# Mutating a minibinder against a Zoogloea phage tail assembly protein

The target is a phage tail assembly protein from Zoogloea.

Target sequence: MTATTNTTAGKAGSLTTVELDHPITRGETEIRSVQIRKPKAGDLRGVSLSDLFDMKADTVMAVLPRVSTPTLAPHEINQLEVADLFKFSVRLVAVLLPAEAQQEVTQLGLN

Starting minibinder: SSEEEDLREFKRAMRKKRKKLEAKMEELEEIYEELEEGGEDEEEKIKRAEKVINEIAEINFEIAKLISEYGRKDFEYEASQ

All structures and binding effects described here are predicted by computation, and none has been measured in a lab.

## Step 1: L7A and E22P

Predicted affinity falls sharply with this pair, and the variant cannot be placed reliably on the target. In the starting design, Leu7 on the binder's first helix rests against target Glu100 and Ala101, a reach alanine probably lacks. Binder Glu22 has no lasting target contact, but proline there removes a backbone hydrogen-bond donor and may bend the helix. Either could be responsible. The starting design remains the template, the best design so far, on which each new variant is built.

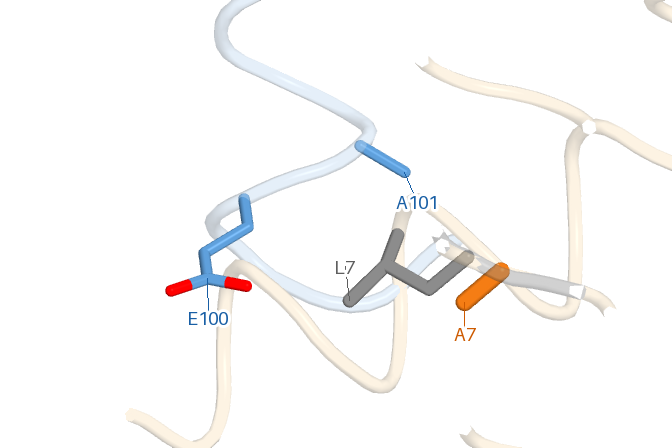
L7A overlaid on the earlier design's pose near target Glu100 and Ala101, with the old side chain gray, the new one orange and target residues blue. Throughout, dashed lines are the polar contacts of just the one model drawn; some don't hold up in repeat predictions, and the text doesn't count them.

## Step 2: L21M and A64Y

Computed binding goes down steeply, leaving no trustworthy model of the complex. Ala64, on the binder's second helix, sits against target Met55 and Phe86, where a tyrosine ring may simply not fit. Binder Leu21 has no regular contact with the target, so crowding at 64 is the more obvious suspect, though the pair doesn't prove it.

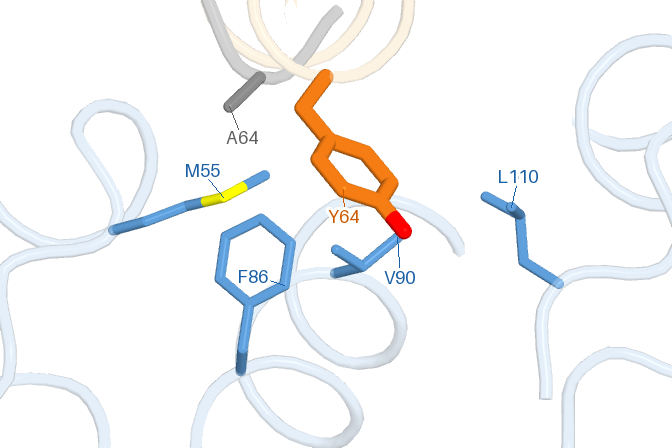
A64Y with target Met55, Phe86, Val90 and Leu110.

## Step 3: F10Y and I67M

These mutations are predicted to weaken binding greatly, and the binder's position becomes uncertain. In the template, binder Phe10 touches target Ala101 and Glu104, while Ile67 nestles among target Met55, Val93 and Val105. Tyrosine adds a hydroxyl that needs room and a partner, and methionine swaps a compact, branched shape for a longer, flexible one. Either might spoil a close fit.

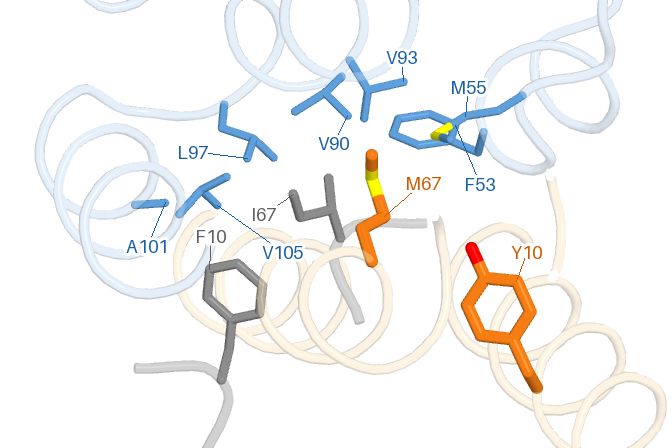
I67M and F10Y among target residues including Met55, Val93, Ala101 and Val105.

## Step 4: G71M and F75I

Predicted binding is heavily reduced, with no dependable bound structure to inspect. Binder Gly71 only grazes target Phe53 and Leu97, but the gap may be too shallow for methionine. Binder Phe75 lies against target Leu49 and Phe53, and isoleucine offers them a shorter side chain with no flat ring. The two effects can't be separated here.

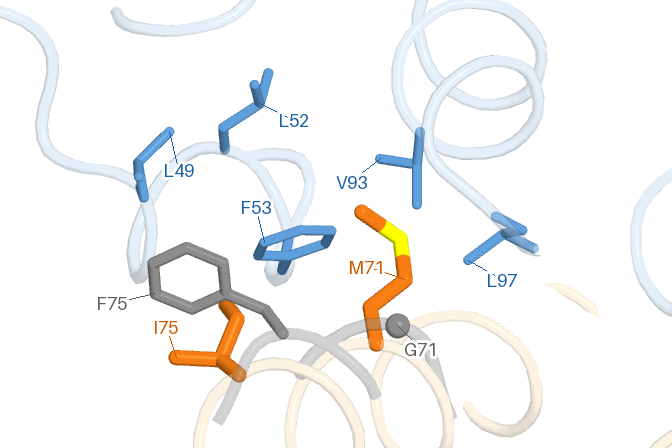
G71M and F75I overlaid on the earlier design's pose, near target Leu49, Phe53 and Leu97.

## Step 5: F10M and R72K

Predicted affinity falls a long way, and no convincing complex emerges. Methionine removes the binder ring that meets target Ala101 and Glu104. Binder Arg72 hydrogen-bonds to target Ser50 and forms a salt bridge with target Asp54; lysine keeps the charge but has fewer ways to donate hydrogen bonds. This pair alone doesn't show which change matters.

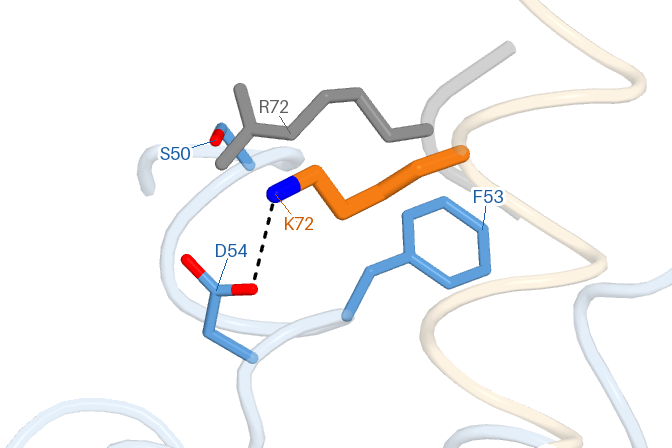
R72K beside target Ser50, Phe53 and Asp54.

## Step 6: R18K and S68Y

Computed binding goes far down, and the modelled arrangement is unreliable. Binder Arg18 hydrogen-bonds to target Gln107 and leans on both it and Leu108, which the shorter lysine may do less well. Binder Ser68 hydrogen-bonds to the backbone of target Phe53. A serine that close to the target's main chain probably leaves little space for tyrosine. The starting design is still the template.

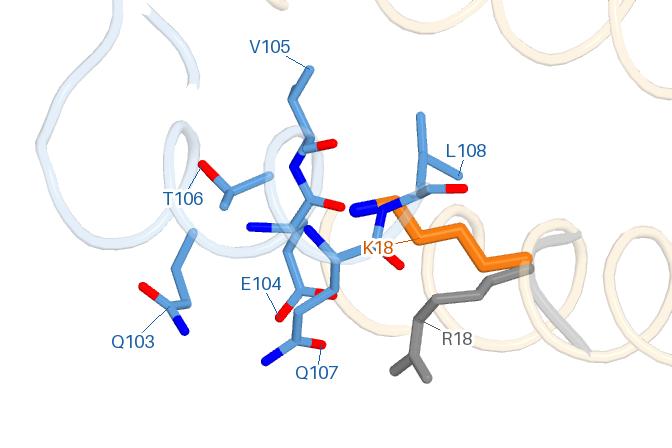
R18K overlaid on the earlier design's pose, near target Glu104, Gln107 and Leu108.

## Step 7: G71A

Predicted affinity rises. Where glycine hardly reached the target, the new methyl group makes proper contact with target Phe53. Alanine also favors a helix more than glycine does, so it may both fill a small gap and steady the binder.

Nearby, binder Arg72 gains a hydrogen bond to the backbone of target Ser50. On the first helix, Met14 loses touch with target Glu104 and Arg18 loses its hydrogen bond to target Gln107, apparently at an affordable cost. G71A goes into the template.

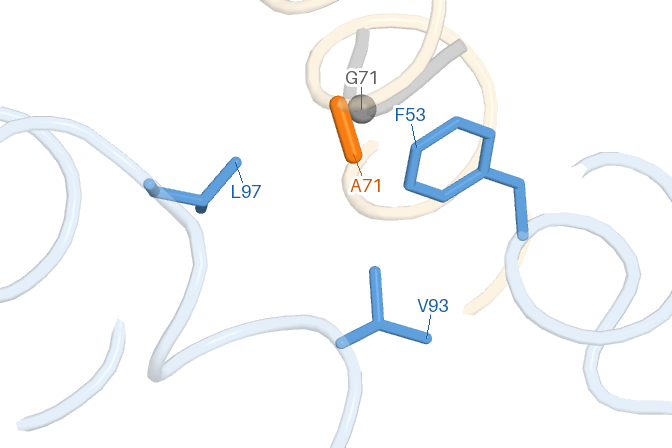
G71A with target Phe53, Val93 and Leu97.

## Step 8: F75L

This mutation is predicted to weaken binding substantially. Leucine still touches target Phe53 but misses target Leu49, which phenylalanine reached. Binder Arg72 also loses its bond to the target's Ser50 backbone, and binder Met14 regaining target Glu104 doesn't compensate. Hydrophobicity alone seems insufficient at 75, where the ring's breadth may matter.

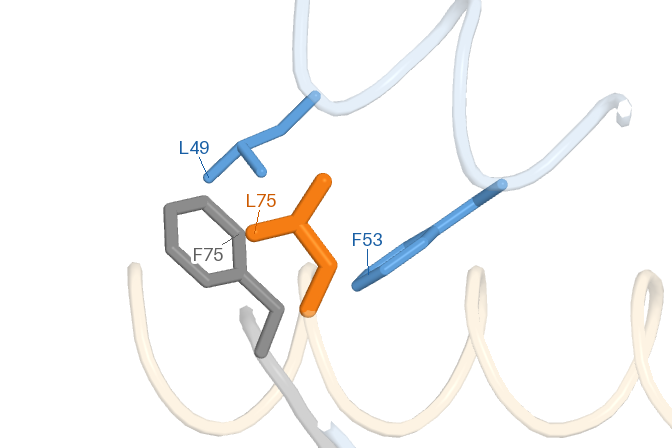
F75L next to target Leu49 and Phe53.

## Step 9: F75Y

Predicted binding is again much reduced, this time without a credible placement of the binder. Tyrosine keeps the ring but brings a polar hydroxyl to the greasy patch of target Leu49 and Phe53, where it may clash or lack a partner. Together with the leucine result, this suggests position 75 needs both a ring and a nonpolar tip. Phe75 stays.

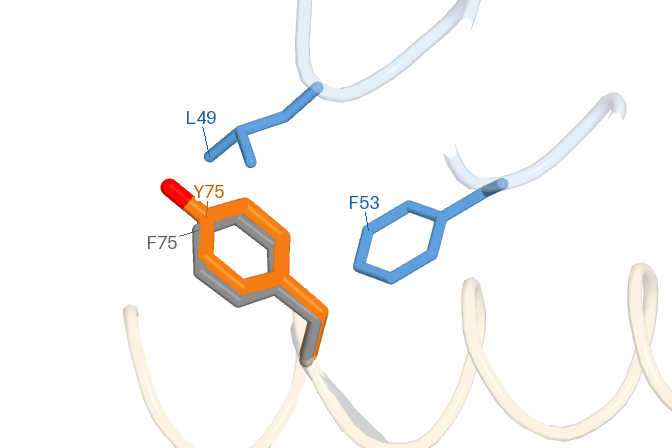
F75Y next to target Leu49 and Phe53.

## Step 10: F10L

Computed binding goes down drastically, and the complex can't be modelled with confidence. Binder Phe10 contacts target Ala101 in the current template. That modest contact hardly explains so large a drop, so the ring may also help hold the binder's helices together. Tyrosine and methionine at 10 appeared in much poorer pairs, but this step isolates the position.

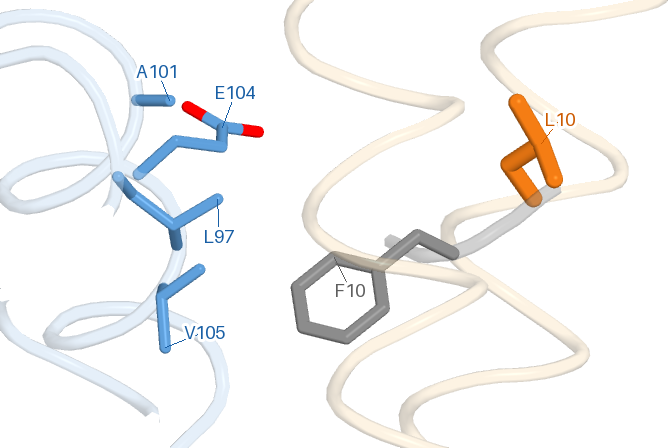
F10L with target Leu97, Ala101, Glu104 and Val105.

## Step 11: K11R and A64S

Predicted affinity falls, though less severely. Binder Lys11 lies along target Glu100 and Glu104 and forms a salt bridge with Glu100; arginine touches both but moves the bridge to Glu104. Binder Ser64 keeps alanine's contacts with target Met55 and Phe86, yet puts a hydroxyl against nonpolar side chains, a plausible cost.

Elsewhere, binder Met14 picks up target Glu104, and Arg72 loses its bond to the target's Ser50 backbone. Neither mutation can be blamed alone, and neither is kept.

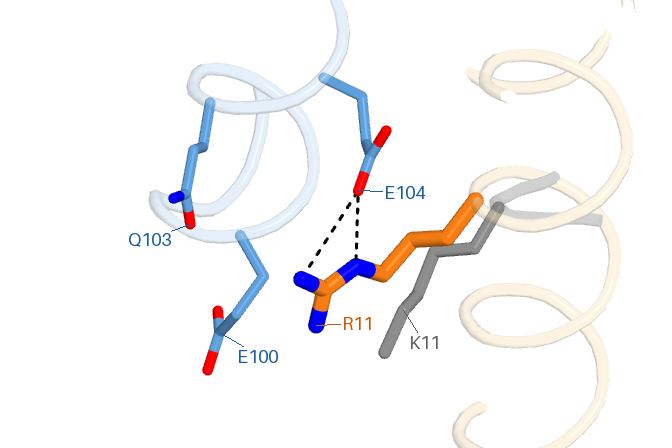
K11R near target Glu100, Gln103 and Glu104.

## Step 12: I63F and R72K

Together these are predicted to weaken binding markedly. Binder Phe63 touches target Leu108 just as isoleucine did, so its added bulk finds no new partner. Lys72 retains the contact with target Phe53 and the salt bridge to target Asp54, but gives up arginine's hydrogen bonds to target Ser50.

The first helix actually gains contacts: Phe10 and Met14 meet target Glu104, and Arg18 bonds to target Gln107. More contacts evidently don't guarantee a better prediction. The template still carries only G71A.

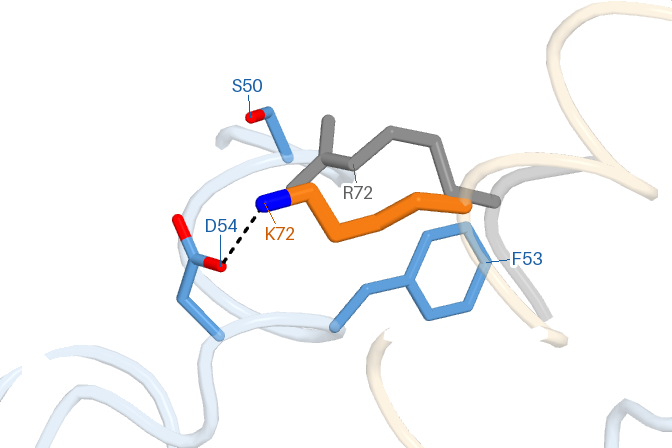
R72K with target Ser50, Phe53 and Asp54.

## Step 13: R72K and D74Y

Predicted binding is improved. Lys72 behaves as in step 12, keeping target Phe53 and Asp54 while losing Ser50. Binder Asp74 touched only target Pro98, whereas tyrosine covers both Leu97 and Pro98. A broad ring should suit this nonpolar loop better than a carboxylate does. Binder Tyr70 also gains target Pro98, and binder Met14 regains target Glu104.

Tyr74 is the likelier source of the gain, though it isn't tested alone. Since R72K can be part of an improvement, suspicion in steps 5 and 12 shifts toward F10M and I63F. R72K and D74Y both join the template.

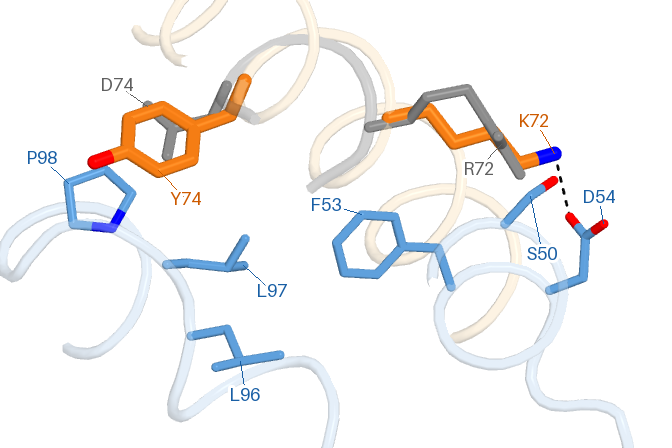
R72K and D74Y with target Ser50, Phe53, Asp54, Leu97 and Pro98.

## Step 14: K11L

Predicted binding is essentially unchanged. Leucine gives up lysine's salt bridge to target Glu100 but lies against both Glu100 and Glu104. Meanwhile, binder Arg18 forms a salt bridge with target Glu104, and binder Asn60 settles against target Phe86. Either the original bridge contributes little or these gains offset it. The template keeps Lys11.

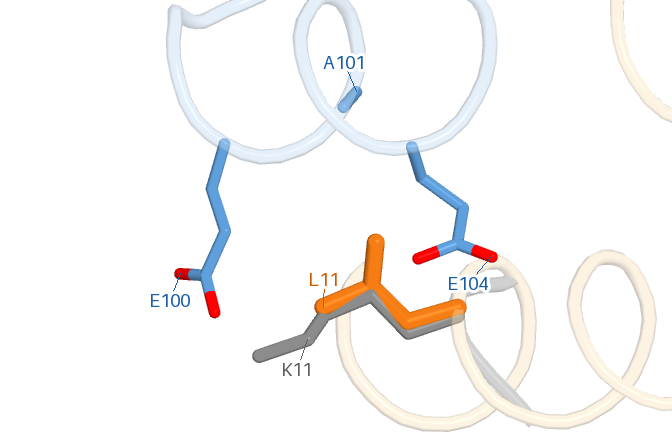
K11L near target Glu100, Ala101 and Glu104.

## Step 15: N60L

Computed binding goes up. In the template, binder Asn60 only brushes target Phe86, while leucine makes firm contact with the ring. A nonpolar side chain is a more natural neighbor for phenylalanine than an amide, and leucine is also the better helix former. Farther along the helix, Ser68 gains a hydrogen bond to target Asp54. N60L is carried forward.

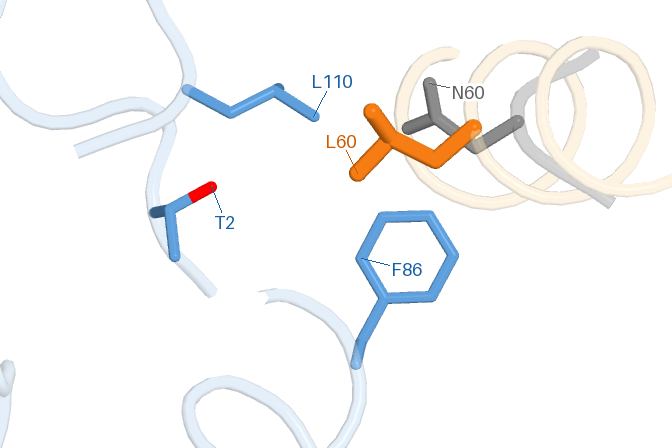
N60L with target Thr2, Phe86 and Leu110.

## Step 16: A79L

Predicted affinity stays about level. Position 79 is near the binder's C-terminus, and neither alanine nor leucine makes lasting contact with the target there. Extra hydrophobic surface presumably gains little without something to cover, and the template retains Ala79.

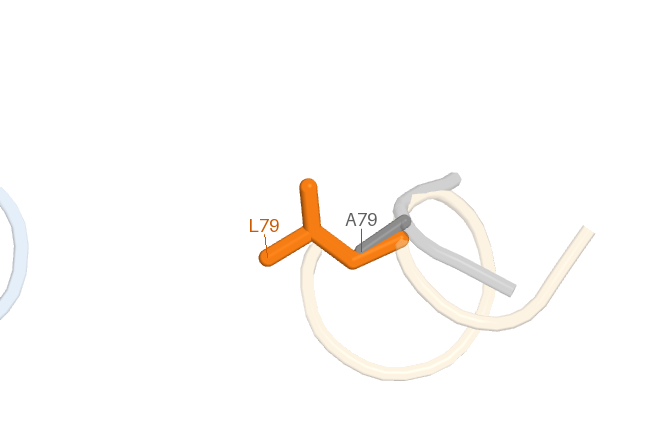
A79L, with no target residue close enough to be drawn.

## Step 17: E50K and I53A

Predicted affinity rises with this pair. Both positions are on the binder's second helix, and neither has a persistent target contact before or after mutation, so the contacts don't explain the gain. Reversing a charge and trimming a branched side chain might act indirectly, through overall charge or helix stability. Both mutations are kept, with no way to divide the credit.

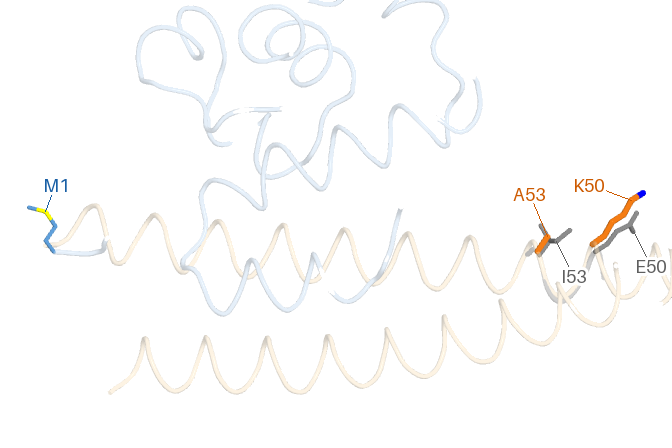
I53A and E50K, with target Met1.

## The final design

The best design combines E50K, I53A, N60L, G71A, R72K and D74Y. Its predicted binding is greatly improved over the start, and its interface is modelled with confidence.

Final sequence: SSEEEDLREFKRAMRKKRKKLEAKMEELEEIYEELEEGGEDEEEKIKRAKKVANEIAEILFEIAKLISEYAKKYFEYEASQ

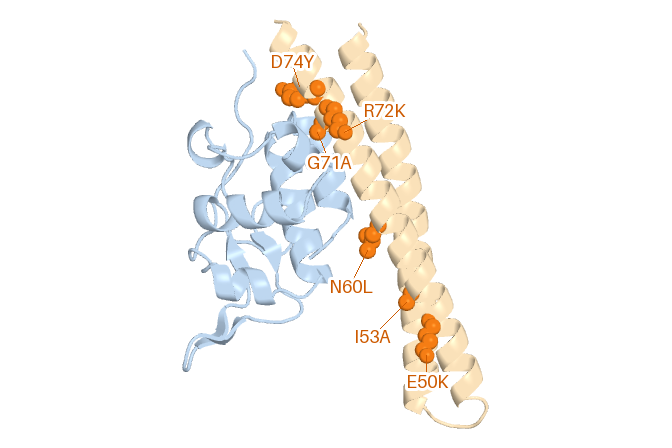
The whole final complex, with the target pale blue, the binder pale orange and the side chains that differ from the start shown as orange spheres.

## What this target wants from a binder

The predictions favor a second helix that covers the target's nonpolar surface with carefully sized side chains. Binder Leu60 meets target Phe86, Ile63 meets Leu108, and Ala64 meets Met55 and Phe86. Binder Ile67 sits among target Met55, Val90, Val93 and Val105, while binder Tyr70 and Tyr74 cover target Leu97 and Pro98.

Around target Phe53, they favor alanine at binder position 71 and phenylalanine at 75. Phe75 no longer reaches target Leu49 in the final model, so its value may lie mainly with Phe53. Polar contacts border this patch: binder Ser68 hydrogen-bonds to the target's Phe53 backbone and to Asp54, and a positive side chain at 72 pairs with that same aspartate.

On the first helix, the favored designs keep Leu7, Phe10 and Met14 against the target helix running from Glu100 to Leu108. Binder Lys11 and Arg15 pair with target Glu100 and Glu104, respectively, and binder Arg18 rests on target Gln107 and Leu108. Position 11 also tolerates leucine.

The clearest things to avoid are leucine at 10 and leucine or tyrosine at 75, each predicted to weaken binding sharply on its own. Bulky replacements at 63, 64, 68 and 71, serine at 64, methionine at 67 and proline at 22 are also suspect, but were tested only in pairs. Overall, the predictions favor preserving the existing close fits and adding nonpolar contact where a glycine or polar residue leaves a hydrophobic patch of the target poorly covered.